# Editing a nanobody against a glyoxalase-family protein

The starting design was a 116-residue nanobody, modelled across the strands, loops and a neighbouring helix of its target, an actinomycete protein of the glyoxalase/bleomycin resistance/dioxygenase superfamily. All structures and outcomes here were computed rather than measured, and real binding may differ.

Target sequence: MGLYHLAWEVDTLTDLASMREKLIEAGALTGASNHGSTKALYARDPDGIEFEVCWLVPDDRVEEELVPGMPPTRPLDIDGEIERYGPETPSGPRTDPAVWERIFARRS

Starting design: QLQLVESGGGLVQAGGSMRLSCAASGTDDIPFMGWHRQAPGKQRELVAKIMHGSAVYDDSVKGRFTISRDNTKNTVYLQMNSLKVEDTAVYYCAATILDDSMKTYWGQGTQVTVSS

Here is the predicted structure of the unmutated complex.
């Protein structure tokens, strides 16, 4: 079978925290990472297919994640992210290509 | 209580097309839906799975089958084109519920028979 990465964007960081606990309880969680603009959980479904559950820092705050010298991938502390961005702050959007180009240019 | 009802199976000649439907009732939050099939004398195997905007396919059906979902009707579809005799199987709708520890629920199955 040709496997592609399935992805799920949750609405809020509270949803991400709830998802993490549910995935741990199901024995499905395989990892968690803070990618700066993306806060991600990694898991495996019952068919062995890997999937990602994520929350995206909104465009108007994503530049806060572009700190010189900051490692591009860090351990995920969801409680810390909730304190920083708020428990109810909606994920995304990622609709402006210019914002993405700036983010990728700074990471390189 | 979650219930899955398949429809759309039947007899079709090789090279033909068929569309399967699966309606889910009893819950609104089904993150994973998909199709499996079981050919005579073989184990049930994954055909396609959809999660929100992402889909995966078994290599044997990629390019010929398309899975899609209508969230307003809580219904998943499998469009099967360029059907082959080896696609003959009972096709089962599946739903995986995260809140139930990733438990998979199954429909009753619908027979698809592809004749040469």

Numbering runs sequentially along each chain, without an antibody scheme. In CDR1, P31 lay against target W8, and F32 against target L6 and F51. In CDR2, M51, H52, S54 and V56 covered the target strand from L6 to W8, while K49 formed salt bridges with target D45 and D47. CDR3 reached the target helix around K22 and A26, and its T96 and M102 met target P46.

Each variant was built on the best design so far, called the template. Its edits were carried forward only if predicted binding improved.

## K49->R/S101->V/M102->W/T104->S

When K49->R/S101->V/M102->W/T104->S was introduced, the prediction was far looser binding. The variant could not be placed reliably, so its contacts were unknown. Arginine may have disturbed the salt bridges of binder K49, or tryptophan may have crowded the space M102 occupied beside target P46 and F51, but no edit could be singled out.

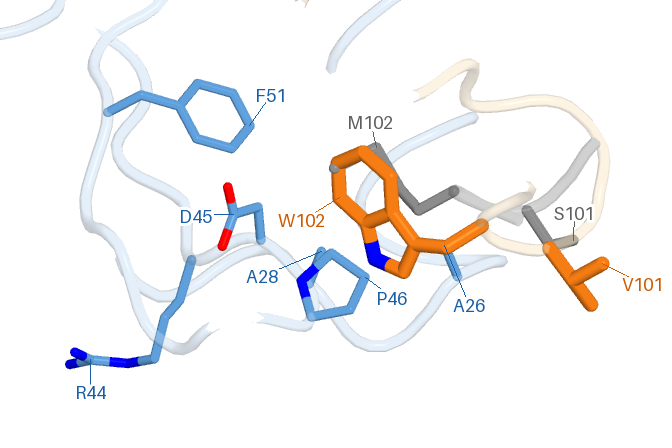
M102->W and S101->V near target A26, D45, P46 and F51, with old side chains gray, new ones orange and target residues blue. The close-ups each come from a single predicted structure, whose polar contacts are dashed; only those that persist from model to model count as bonds in the text.

## F32->L

With F32->L in place, the binder was predicted to outbind the template. Phenylalanine had lain against target L6 and F51, whereas leucine met target D45, and binder M102 gained a contact with target A28. The smaller, still hydrophobic side chain may have let the surfaces settle together more comfortably. This variant became the template.

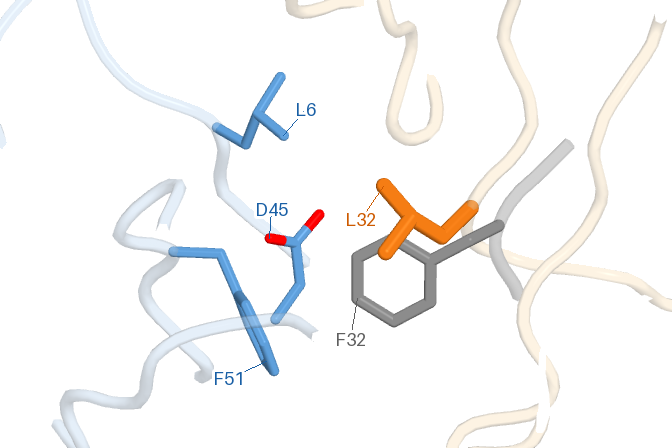
F32->L with target L6, D45 and F51.

## P31->F

In the computational screen, P31->F was predicted to leave binding about the same. Proline had touched only target W8, and phenylalanine also reached M19 and F51. Binder D99 gained a salt bridge to target K22, but binder L98 lost target W8 and F51. The gains and losses may have cancelled, and the edit was not kept.

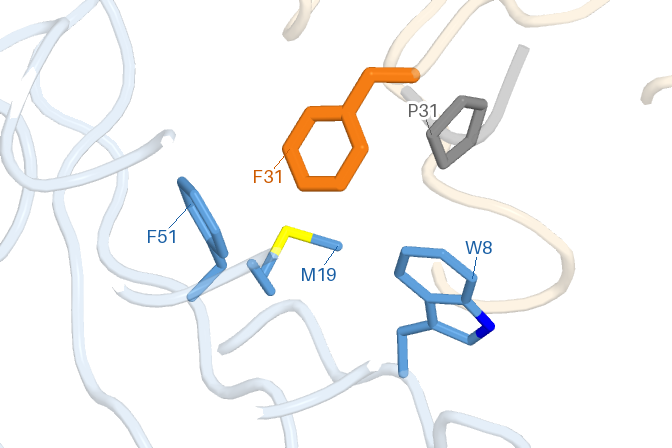
P31->F with target W8, M19 and F51.

## P31->F/M51->F/I97->V/S101->T

The net result of P31->F/M51->F/I97->V/S101->T was improved predicted binding. Binder F51 kept methionine's contacts with target L6, A7, W8 and F51 and extended to V53, plausibly covering this hydrophobic patch more fully. Binder position 31 traded target W8 for M19 and F51.

Before and after, binder position 97 had no consistent partner and position 101 only grazed target A26. The contacts therefore pointed toward the aromatic edits, although this variant isolated neither. All four edits entered the template.

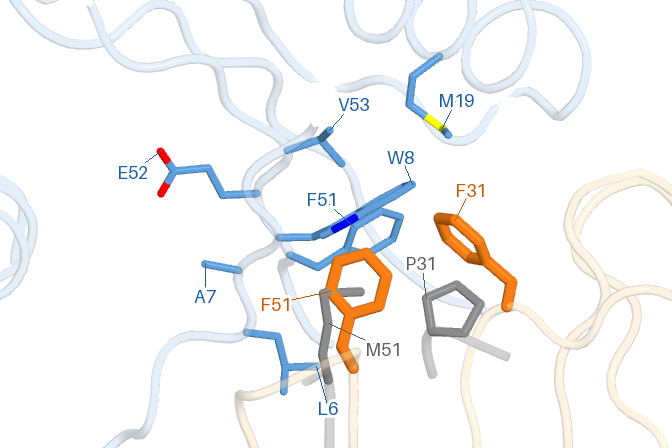
M51->F and P31->F with target L6, W8, M19, F51 and V53.

## D100->G

For D100->G, the computed verdict was better binding. Aspartate had made no lasting contact, and glycine only brushed target E25 and A26. Elsewhere, binder L32 gained target D45 and binder M102 gained A28, while binder L98 loosened from M19 and K22. Removing a negative charge near target E25 may have helped, as may glycine's backbone freedom. The edit joined the template.

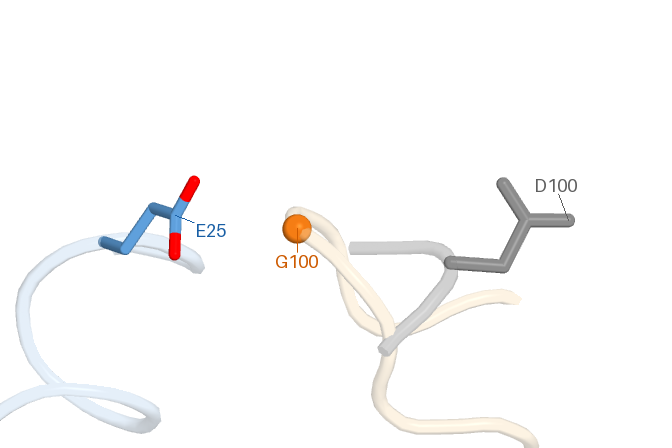
D100->G near target E25, with the old binder laid onto the new pose.

## F51->W/S54->G/V56->L/G100->A

Under F51->W/S54->G/V56->L/G100->A, predicted affinity fell steeply, and no dependable binding arrangement emerged. Binder F51, S54 and V56 had all rested on target L6, with S54 also hydrogen-bonded to the backbone of target A7. Enlarging two side chains and removing the third may have spoiled the fit along this strand.

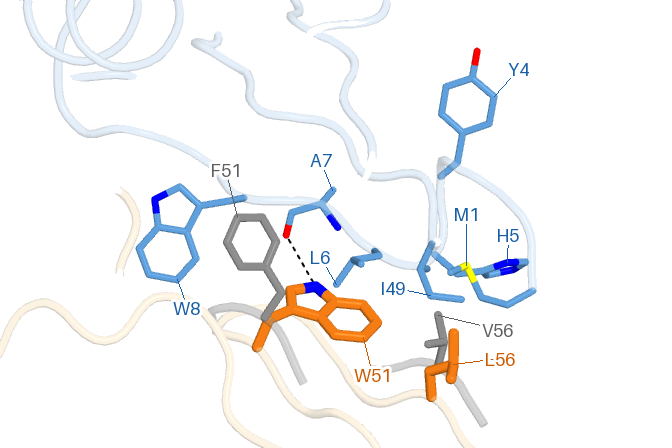
F51->W and V56->L with target H5, L6, A7 and W8.

## F31->I/L98->I/G100->P/M102->L

Introducing F31->I/L98->I/G100->P/M102->L gave much looser modelled binding. Binder position 31 lost target M19 and F51, which binder I98 took up, and binder P100 met target K22 and E25. Of methionine's target partners A28, D45, P46 and F51, binder L102 kept only P46. Branched side chains perhaps lacked the reach needed at 31 and 102, and proline may have constrained CDR3.

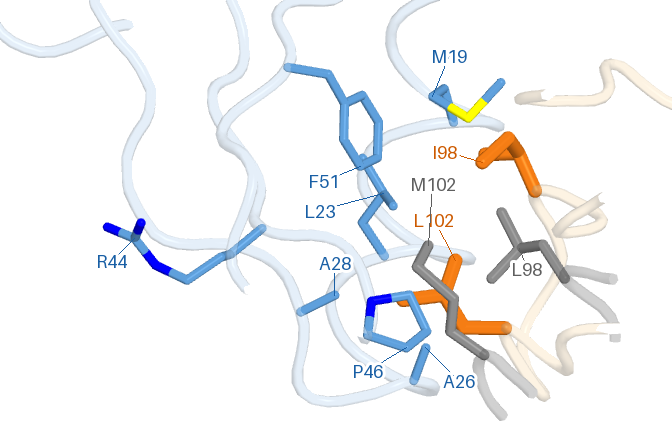
M102->L and L98->I with target M19, A28, P46 and F51.

## S54->T/A55->G/T96->I/G100->L

With S54->T/A55->G/T96->I/G100->L in place, the binder was predicted to fall far short of the template. Binder T54 retained the hydrogen bond to target A7, and position 55 still skimmed target L6. Binder I96 added target D45 to its contact with P46, and binder L100 met target E25. These preserved and added contacts did not explain the loss.

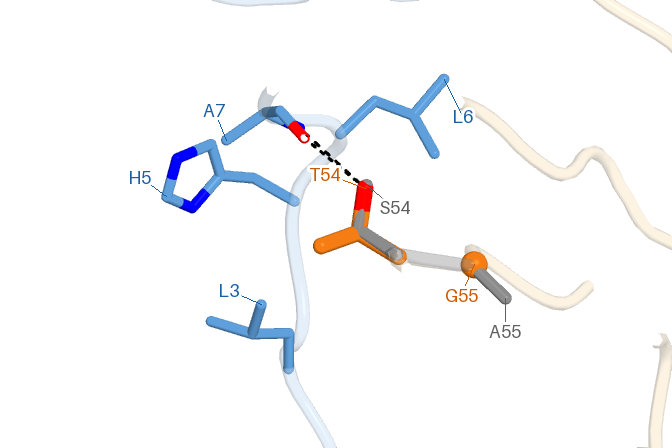
S54->T and A55->G with target L3, H5, L6 and A7.

## H52->F

In the screen, H52->F was predicted to weaken binding greatly. Both rings lay against target W8, so the contacts offered no explanation. Histidine had hydrogen-bonded to W8 in the starting design, though not evidently in the template, and its polarity or smaller size may have mattered.

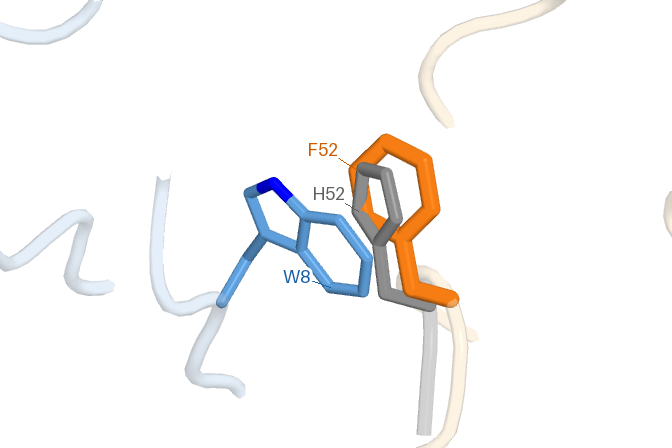
H52->F beside target W8.

## F51->M

The upshot of F51->M was poorer predicted binding. Methionine still touched target L6, A7, W8 and F51 but no longer reached V53, and binder K49 lost its packing against target D45. This reversal isolated one of the four edits adopted together, supporting a contribution from phenylalanine at binder position 51.

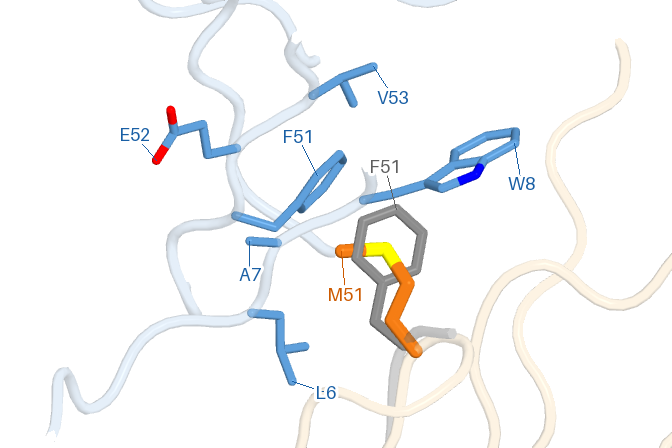
Binder F51->M with target L6, W8, F51 and V53.

## F51->Y

For F51->Y, the computed verdict was far worse binding. Tyrosine kept target L6, W8 and F51 but lost A7 and V53. The binder's framework also suffered, as H36 lost its hydrogen bond to target D47 and L46 parted from target I49. Tyrosine adds only a hydroxyl, which suggested that this patch had no room or polar partner for one.

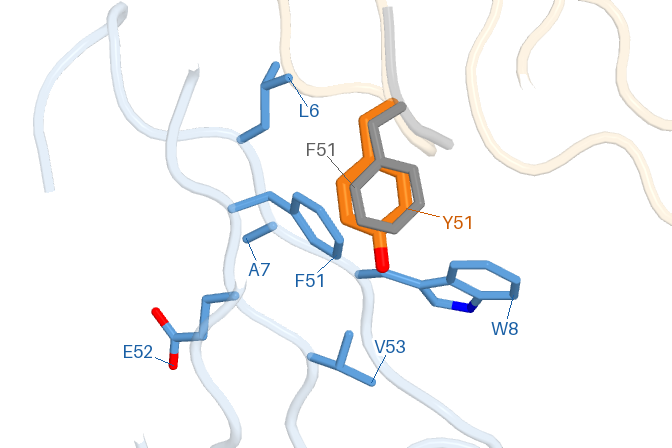
Binder F51->Y with target L6, A7, W8, F51 and V53.

## K49->H

Under K49->H, expected affinity dropped sharply, and the binder's placement became uncertain. Lysine had lain along target L6, D45 and I49 while forming salt bridges with D45 and D47. Histidine is shorter and mostly uncharged at neutral pH, so it probably could not satisfy this acidic pair.

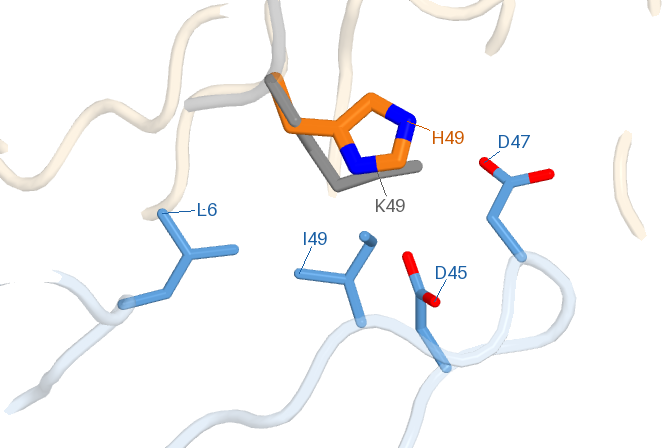
K49->H near target L6, D45, D47 and I49, with the variant laid onto the earlier design's pose.

## T96->L

When T96->L was introduced, the prediction was much looser binding. Leucine touched target P46 as threonine had, but binder L32 and K49 both lost packing against target D45. The larger side chain may have wedged this part of the interface apart.

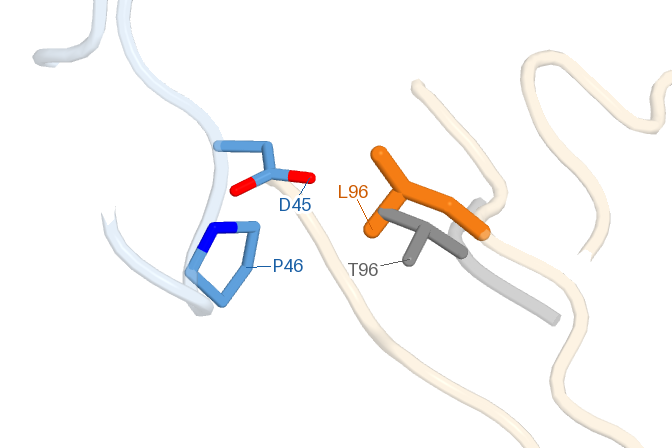
T96->L with target D45 and P46.

## K49->R/V56->L/L98->I/G100->S

With K49->R/V56->L/L98->I/G100->S in place, the binder was predicted to underperform the template by a wide margin. No trustworthy pose was available for comparing contacts. In the template, binder V56 had rested on target H5 and L6, while binder L98 and G100 only skirted the helix. Both variants with arginine at 49 fared badly, hinting that positive charge alone was insufficient, although each carried other edits.

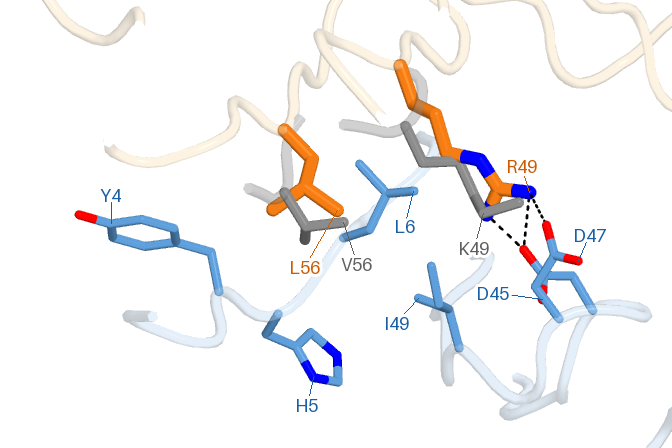
K49->R and V56->L with target H5, L6, D45 and D47.

## F31->L/L32->I/M102->G/T104->A

The net result of F31->L/L32->I/M102->G/T104->A was far poorer predicted binding. Binder L31 kept target F51 but lost M19, and binder position 32 switched from target D45 to F51. Binder G102 merely grazed target A26 and P46, although binder A104 settled against P46. Removing methionine probably left a hollow, but its share of the loss could not be separated.

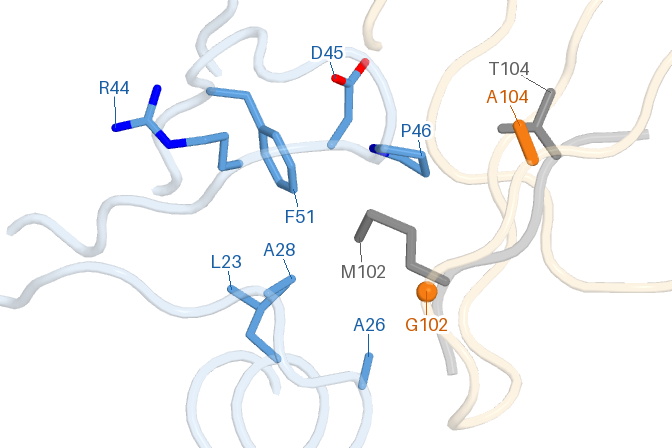
M102->G and T104->A with target A26, A28, D45, P46 and F51.

## F31->Y/H52->P/S54->T/G100->D

For F31->Y/H52->P/S54->T/G100->D, the computed verdict was much worse binding, with no well-defined complex. The edits added a hydroxyl to the ring that had faced target M19 and F51, removed the histidine beside target W8, branched the side chain near target A7 and restored an acid near target E25. Any of these could have contributed.

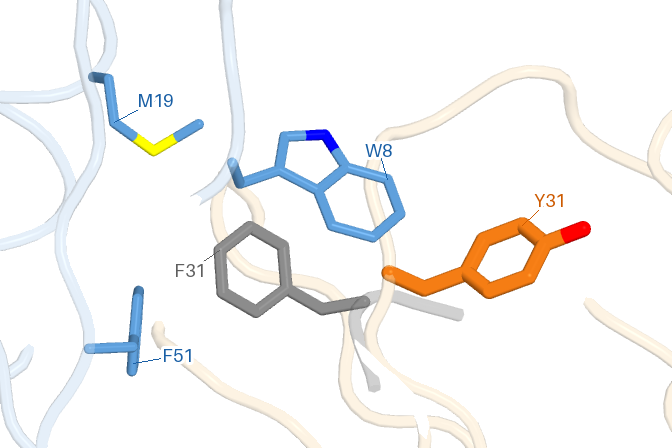
F31->Y with target W8, M19 and F51.

## F31->Q/H52->W/G100->F/T101->L

Under F31->Q/H52->W/G100->F/T101->L, modelled affinity moved far downward. Binder Q31 lost target M19 and F51, binder W52 stayed on target W8, and binder F100 found no lasting partner. Binder L101 gained packing on target E25 and A26, but binder F51 lost V53. Gains along the helix apparently could not offset losses on the hydrophobic patch, and the template was retained.

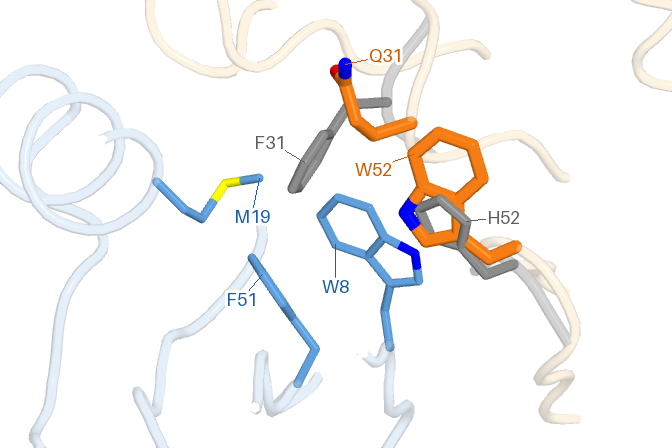
F31->Q and H52->W with target W8, M19 and F51.

## The final design: P31->F/F32->L/M51->F/I97->V/D100->G/S101->T

The best design overall was the template established by D100->G. It was predicted to bind far better than the starting design, and its interface was modelled with confidence.

Final design: QLQLVESGGGLVQAGGSMRLSCAASGTDDIFLMGWHRQAPGKQRELVAKIFHGSAVYDDSVKGRFTISRDNTKNTVYLQMNSLKVEDTAVYYCAATVLDGTMKTYWGQGTQVTVSS

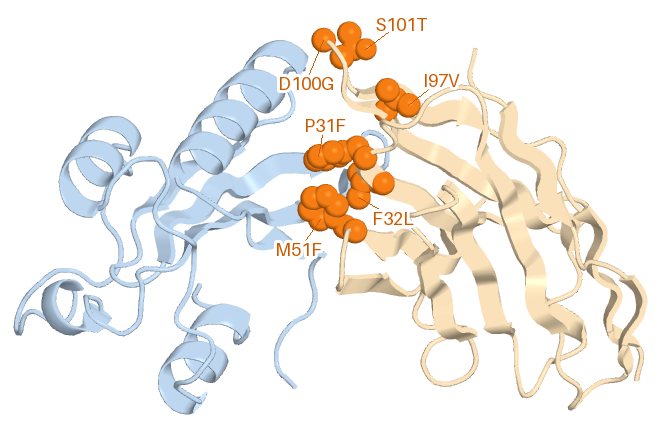
The whole final complex, with the target pale blue, the binder pale orange and side chains that differ from the start as orange spheres.

## What this target wants from a binder

The predictions favored phenylalanine at binder position 51, spanning target L6, A7, W8, F51 and V53. Methionine there was worse and tyrosine far worse. At the acidic pair of target D45 and D47, they favored binder K49, accompanied by a hydrogen bond from framework H36. Single edits also supported the smaller residue at three binder positions: leucine over phenylalanine at 32, histidine over phenylalanine at 52, and threonine over leucine at 96. Near target E25, glycine was preferred to aspartate at binder position 100.

Other preferences were less certain. The best design placed binder F31 on target M19 and F51, though that edit alone made little difference. It also kept the binder's small S54 and V56 along the target strand and its long, flexible M102 beside target P46, all of which were changed only in combination.

The predictions argued against losing the binder's lysine at 49, adding a hydroxyl at 51, or enlarging 52 or 96 to the hydrophobic residues tried. They favored a close fit over the hydrophobic patch and the acidic pair, and extra contacts along the helix did not rescue variants that disturbed that fit.